# Side-chain changes in a minibinder for a DUF427 protein

The target, a DUF427 domain-containing protein from Phyllobacteriaceae: MQQARPSPGFRRNPDKKITVAPHACAVTVSAGSTVLATTRQAKRLEEEGYPPVLYIPFDDIRFAALERTESKSHCPYKGDASYWRLAETGAAPDVMWAYEDPYEEMLAIKDHGAFYADRVTFEEH

The starting design, a 68-residue minibinder: MKKYKVFHDGKEYEMTAEEFRQMLREDFGGLISEEAINEAVRLLEEKKEEALKAYLEKLDKKYHPPRS

Predicted complex (target, then binder):
């Protein structure tokens, strides 16, 4: 049995506001002519001081077009982030991150990928 | 035990040096080294407030995501 851990960030700062809600539109994510994701199940994460971020279920992401990198970061509210770049692009910048094992409070974005808005194209339908 | 005023993530705390160490470990997970924690604690204990703030911003840029 696997249980997510409570966030030390929310413990220390219980007034922190991070919301996750369904995103009403269908979303297609692409880089150039390559489609990276198509989903009707995106979630919109909102956090004060940041633009909204779409989190897309892994099942709707074309991982064959991506490759995992060695980049890492940590958020005391969400957990450890993993990163991906476009496949076969060498030292290109990462285009997607995800929290594969988030803290308990952020389970809504578990196994969802978020794309850098300045590195991909979003289309909503 | 001696307590220090710490500003972090928009809030003010009073904490011991050991509590501050634990906060740093939780904030940065396994990415932060003990050497980096020791430096932050040294700045706290020496009351070098501006240097500590700059150091924490540097760690934040290195280990926290630029986005949510």
């Amino acid at each position: 049995m696997q249980q997510a851990r409570p966030s030390p960030g929310f413990r220390r700062n219980p007034d922190k506001k991070i919301t996750v809600a369904p995103h009403a539109c269908a979303v297609t994510v692409s880089a150039g002519s390559t489609v990276l994701a198509t989903t009707r199940q995106a979630k919109r994460l909102e956090e004060e001081g940041y633009p909204p971020v779409l989190y897309i279920p892994f099942d709707d992401i074309r991982f064959a077009a991506l490759e995992r990198t060695e980049s890492k970061s940590h958020c005391p509210y969400k957990g450890d982030a993993s990163y991906w770049r476009l496949a076969e692009t060498g030292a290109a910048p990462d285009v997607m991150w995800a929290y594969e094992d988030p803290y308990e409070e952020m389970l809504a974005i578990k196994d969802h990928g978020a794309f850098y808005a300045d590195r991909v194209t979003f289309e909503e339908h | 035990m001696k307590k220090y005023k710490v500003f972090h993530d928009g809030k003010e705390y009073e904490m011991t040096a050991e509590e501050f160490r634990q906060m740093l470990r939780e904030d940065f997970g396994g990415l932060i080294s003990e050497e980096a924690i020791n430096e932050a604690v040294r700045l706290l204990e020496e009351k070098k407030e501006e240097a500590l703030k700059a150091y924490l911003e540097k760690l934040d840029k290195k280990y926290h995501p630029p986005r949510s």

The target's site included a helical patch with Pro8, Arg11 and Arg12, a stretch from Lys72 to Lys78, and the aromatics Tyr50, Trp97 and Tyr116. All structures and outcomes here are predictions, with no measured affinities behind them.

## The C-terminal tail

Due to arginine in place of the binder's His64, the predicted interaction was reinforced. Histidine had only grazed the target's Ser73, His74 and Pro76, whereas arginine settled against Pro76, its long aliphatic stem plausibly suiting the proline ring. This mutant became the best design so far.

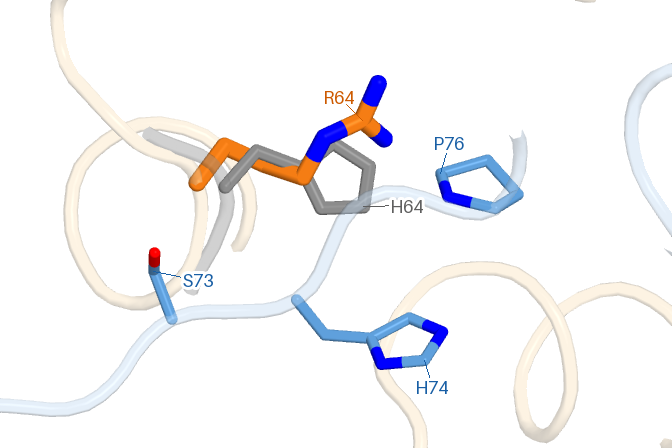
Arginine (orange) in place of His64 (gray), with the target's Ser73, His74 and Pro76 in blue. Dashes in these pictures mark polar contacts in a single prediction; the text counts only contacts that most of the models share.

Relative to the best design so far, glutamine in place of Ser68 seemed to leave modelled complex formation unaffected. Serine had brushed the target's Val53 and Trp97, and glutamine lay just as loosely by Trp97, Ala117 and Asp118. Serine stayed.

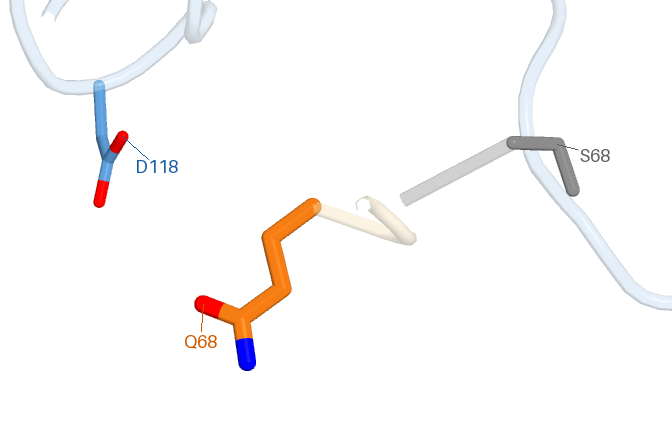
Glutamine in place of Ser68 beside the target's Asp118, with the old binder overlaid on the new pose.

## Around the target's His74

With glutamine in place of Gly29, predicted binding deteriorated. Glycine, in a binder loop, had scarcely met the target's His74; glutamine rested on it and hydrogen-bonded to the target's Tyr103. The added contacts did not explain the loss, and the change was dropped.

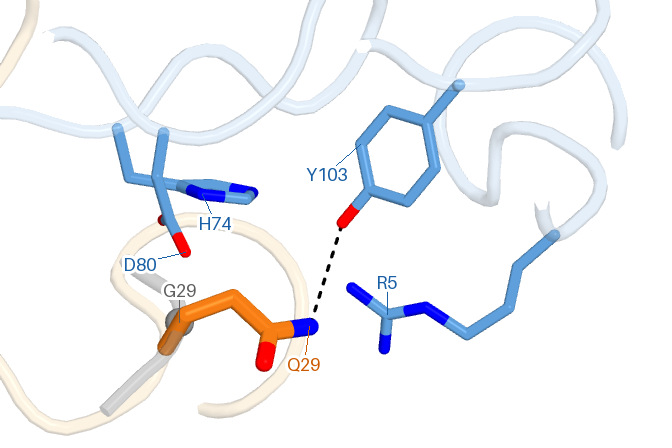
Glutamine in place of Gly29, with the target's Arg5, His74, Asp80 and Tyr103.

Threonine in place of Gly29 yielded a binder predicted to grip the target far less firmly. It too leaned on the target's His74, and the binder's Asp27 gained contact with the target's Pro76. Both results suggested that the loop needed glycine's backbone freedom, which a beta-branched residue would especially restrict. Glycine was kept.

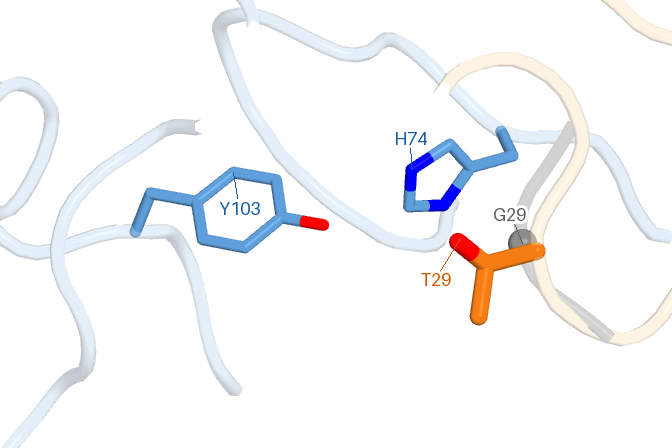
Threonine in place of Gly29, with the target's His74 and Tyr103.

Following the change to leucine in place of Glu26, the binder was predicted to bind much more weakly. This first-helix position still touched the target's Pro8 and made a backbone hydrogen bond to His74, but the salt bridges to Arg11 and Arg12 vanished. A new hydrogen bond from the binder's Lys11 to the target's Asn13 did not compensate. Charge pairing appeared central here, and glutamate remained.

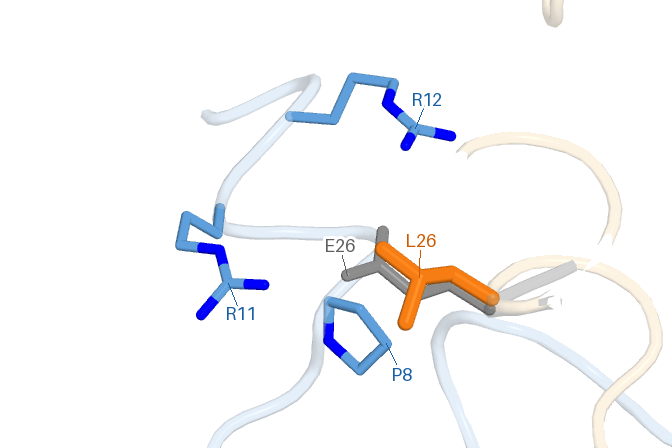
Leucine in place of Glu26, with the target's Pro8, Arg11 and Arg12.

In this binder, phenylalanine in place of Leu31 reduced predicted binding. The loop leucine had nestled against the target's Lys72, Ser73 and His74. Phenylalanine kept those contacts and reached Asp80, while the binder's Pro66 came off the target's Tyr116. The larger, flat ring may have fitted less comfortably, and it was not adopted.

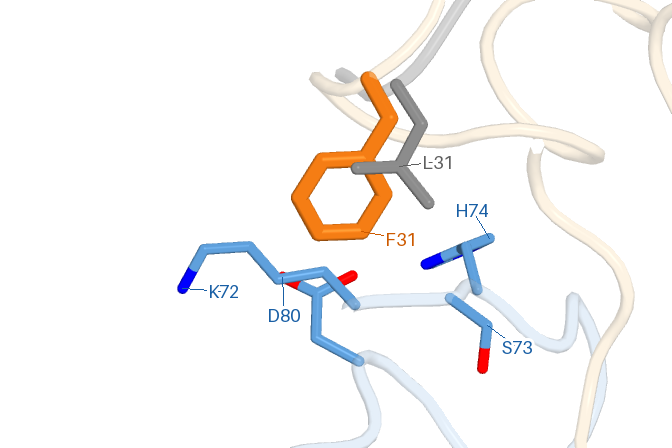
Phenylalanine in place of Leu31, with the target's Lys72, Ser73, His74 and Asp80.

Due to arginine in place of Leu31, the modelled interaction was undermined. Arginine kept the target's Lys72 and formed a salt bridge with Asp80, but left Ser73 and His74. The binder's Asp9 also paired with the target's Lys16. Exposed ion pairs apparently could not replace leucine's fit, so the mutant was set aside.

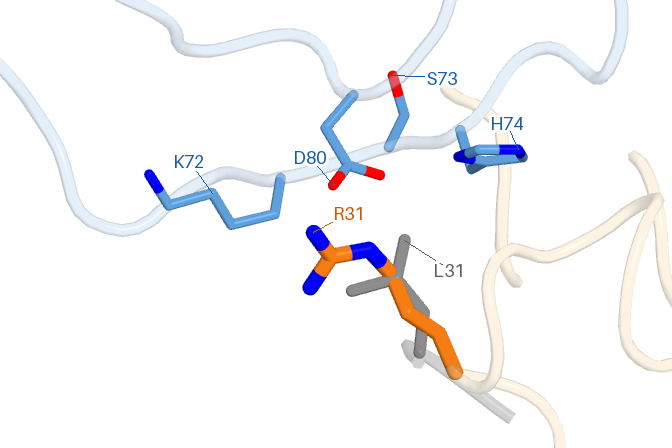
Arginine in place of Leu31, with the target's Lys72, Ser73, His74 and Asp80.

Relative to the best design so far, serine in place of Leu31 seemed to strongly disfavor complex formation in the prediction. Serine made no lasting contact, probably being too small and polar to cover the surface that leucine had. Leucine stayed.

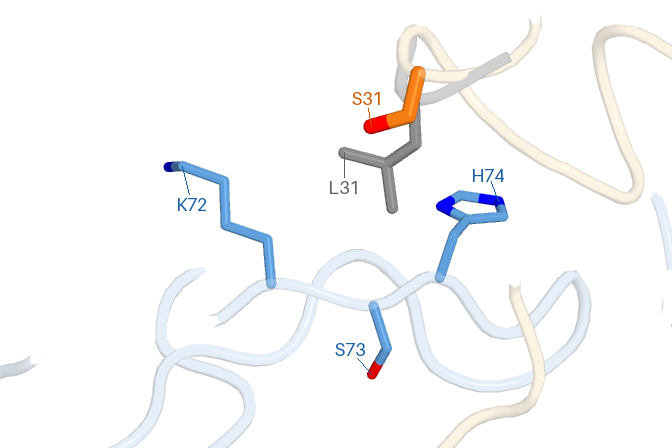
Serine in place of Leu31, with the target's Lys72, Ser73 and His74.

## Across the interface, from hairpin to tail

With arginine in place of Tyr13, predicted binding held steady. On the binder's second strand, tyrosine had both lain against the target's Arg12 and hydrogen-bonded to its backbone. Arginine kept only the hydrogen bond, while the binder's Lys11 gained one to the target's Asn13. The ring looked dispensable, but the change was not carried forward.

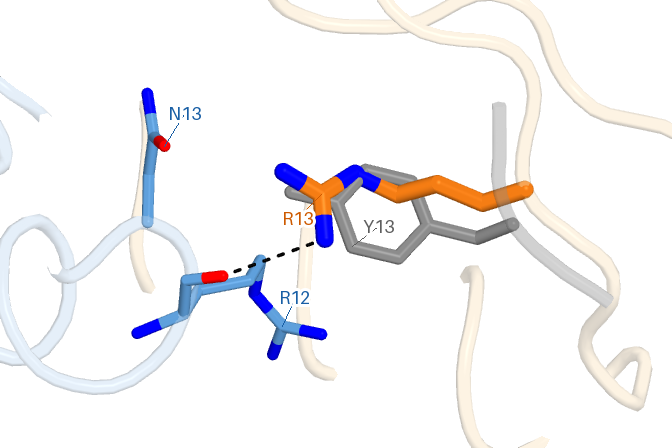
Arginine in place of Tyr13, with the target's Arg12 and Asn13.

Lysine in place of Arg67 yielded a binder expected to grip just as firmly. Arginine had touched the target's Tyr50 in the starting design but had no stable partner in the best design so far, and lysine merely skimmed Tyr50. Neither long cation seemed to contribute much, and lysine was not taken up.

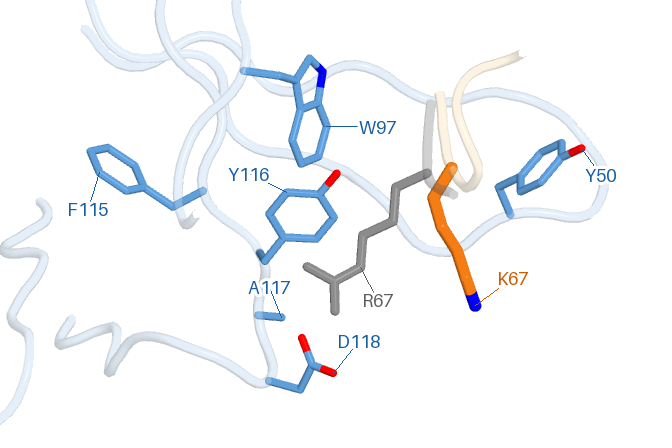
Lysine in place of Arg67, with the target's Tyr50, Trp97 and Phe115 through Asp118.

Following the change to glycine in place of Asp9, predicted binding was weaker. From the loop between the binder's first two strands, aspartate had hydrogen-bonded to the target's Asn13 and Tyr77. Glycine made no persistent contact, so losing the carboxylate was the likely cost. Aspartate was retained.

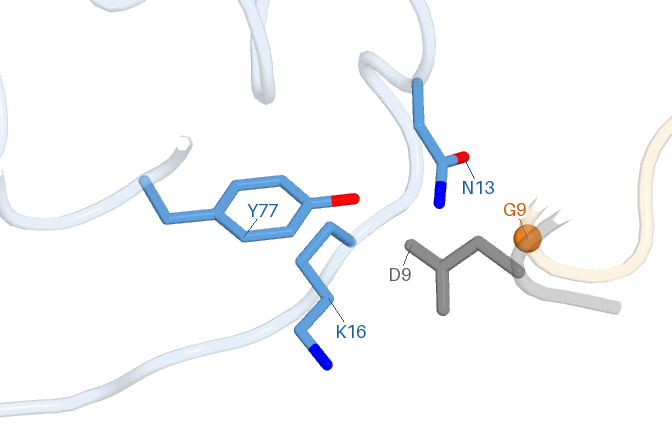
Glycine in place of Asp9, with the target's Asn13, Lys16 and Tyr77.

In this binder, asparagine in place of Leu31 lowered computed binding. Although close to leucine in size, the polar amide held only the target's Ser73, losing Lys72 and His74. The binder's Lys11 gained a hydrogen bond to the target's Asn13, while its Tyr13 lost the one to Arg12. The position seemed to need both leucine's shape and its nonpolar character, so leucine stayed.

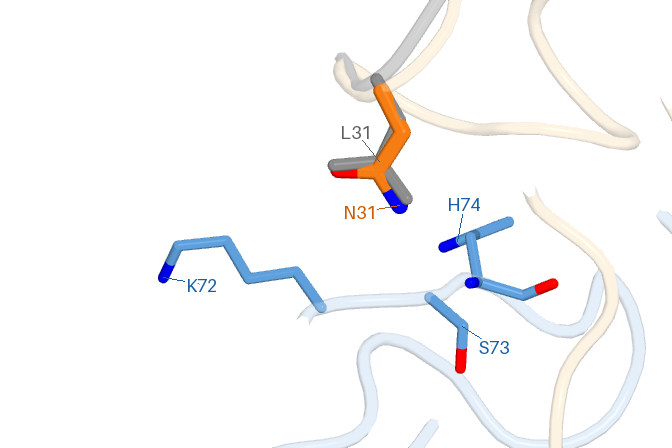
Asparagine in place of Leu31, with the target's Lys72, Ser73 and His74.

Due to asparagine in place of Arg67, the predicted interaction was strengthened. Where arginine had been unengaged, asparagine lay against the target's Trp97 and Tyr116. The binder's Pro66 left Tyr116, but its Ser68 gained contact with the target's Tyr50 and a backbone hydrogen bond to Lys78. A compact, neutral side chain probably let the tail seat better than arginine or lysine had. This mutant became the best design so far.

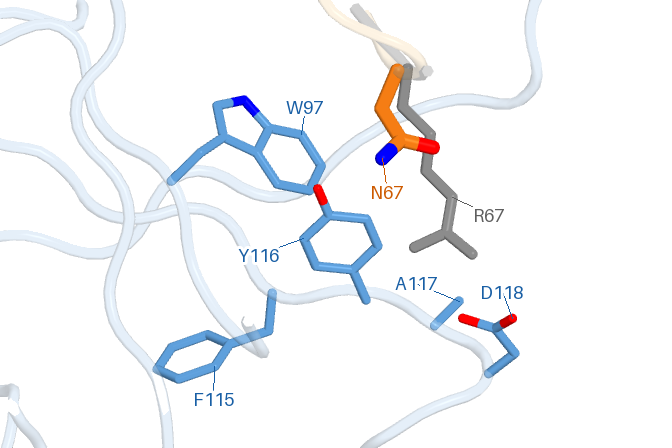
Asparagine in place of Arg67, with the target's Trp97 and Phe115 through Asp118.

## The hairpin beside the target's Arg12

Relative to the best design so far, phenylalanine in place of Tyr13 appeared to make no difference to modelled complex formation. The ring still lay on the target's Arg12, but without a hydroxyl the hydrogen bond was gone. Together with the arginine mutant, this suggested that either contact could suffice. Tyrosine was kept.

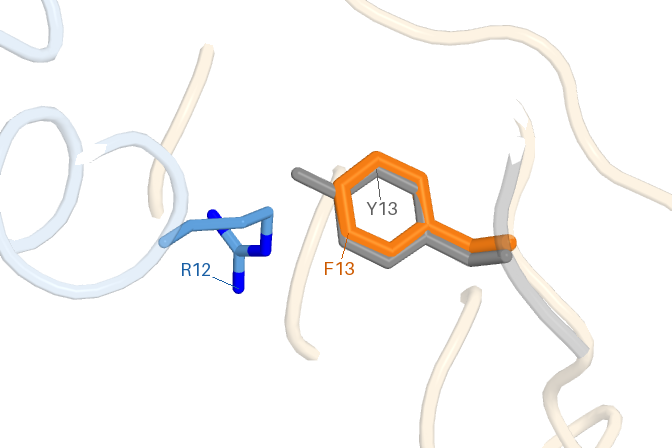
Phenylalanine in place of Tyr13, with the target's Arg12.

With asparagine in place of His8, predicted binding improved. Both residues, on the binder's first strand, made only glancing contact with the target's Arg12, so the effect was presumably indirect. The binder's Asp9 and Asp27 gained salt bridges to the target's Lys16 and Arg12, respectively, although its Leu31 lost contact with His74. This mutant became the best design so far.

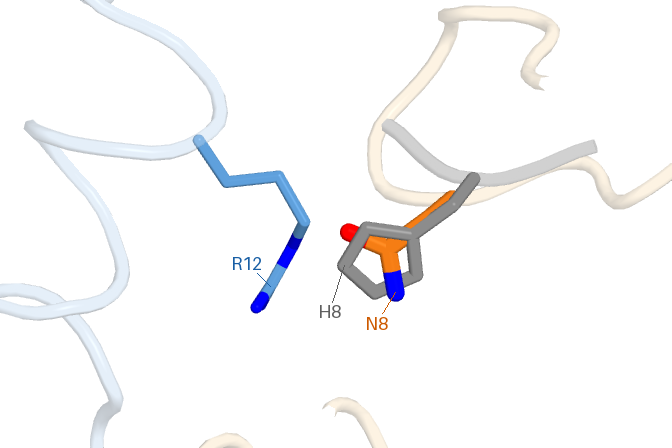
Asparagine in place of His8, with the target's Arg12.

Glutamate in place of Asp9 yielded a binder predicted to hold on just as firmly. It preserved the hydrogen bond and packing with the target's Tyr77 but lost the salt bridge to Lys16. The binder's Lys11 also lost its bridge to the target's Asp15, while its Tyr13 gained a hydrogen bond to Asn13. Reaching Tyr77, which glycine could not do, seemed to matter more than these ion pairs. Aspartate stayed.

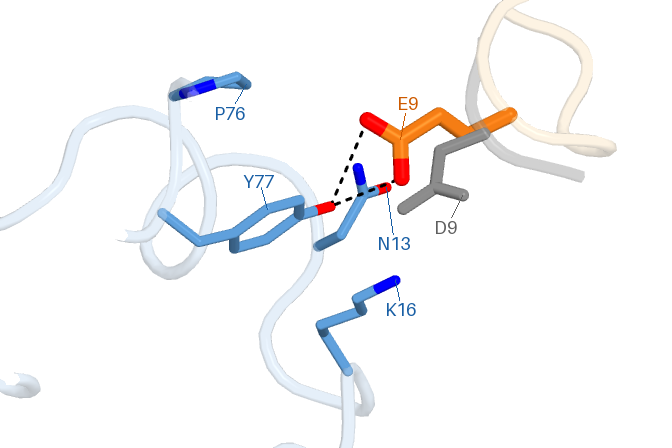
Glutamate in place of Asp9, with the target's Asn13, Lys16, Pro76 and Tyr77.

## What the target wants from a binder

The best design overall carried Asn8, Arg64 and Asn67. It was predicted to bind far better than the starting design, with a confidently modelled interface.

Its sequence: MKKYKVFNDGKEYEMTAEEFRQMLREDFGGLISEEAINEAVRLLEEKKEEALKAYLEKLDKKYRPPNS

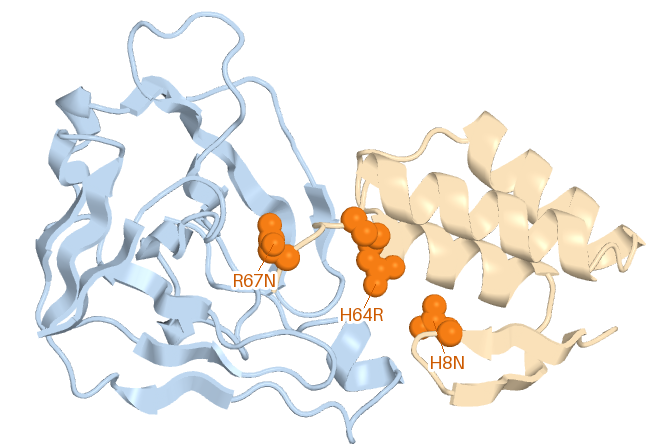
The final complex, with the target in pale blue, the binder in pale orange and the changed side chains as orange spheres.

The predictions favored a binder with glutamate at 26 to pair with the target's Arg11 and Arg12, leucine at 31 against Lys72 and Ser73, and either acidic residue at 9 to reach Tyr77. In the tail, they favored arginine at 64 on the target's Pro76 and a compact asparagine at 67 by Trp97. Asparagine at 8 appeared to help indirectly, while position 13 tolerated an aromatic ring or arginine, and 68 either serine or glutamine.

They disfavored removing the carboxylate at 9 or 26, putting bulkier, charged or polar residues at 31, and replacing Gly29, even when the new side chain added contacts.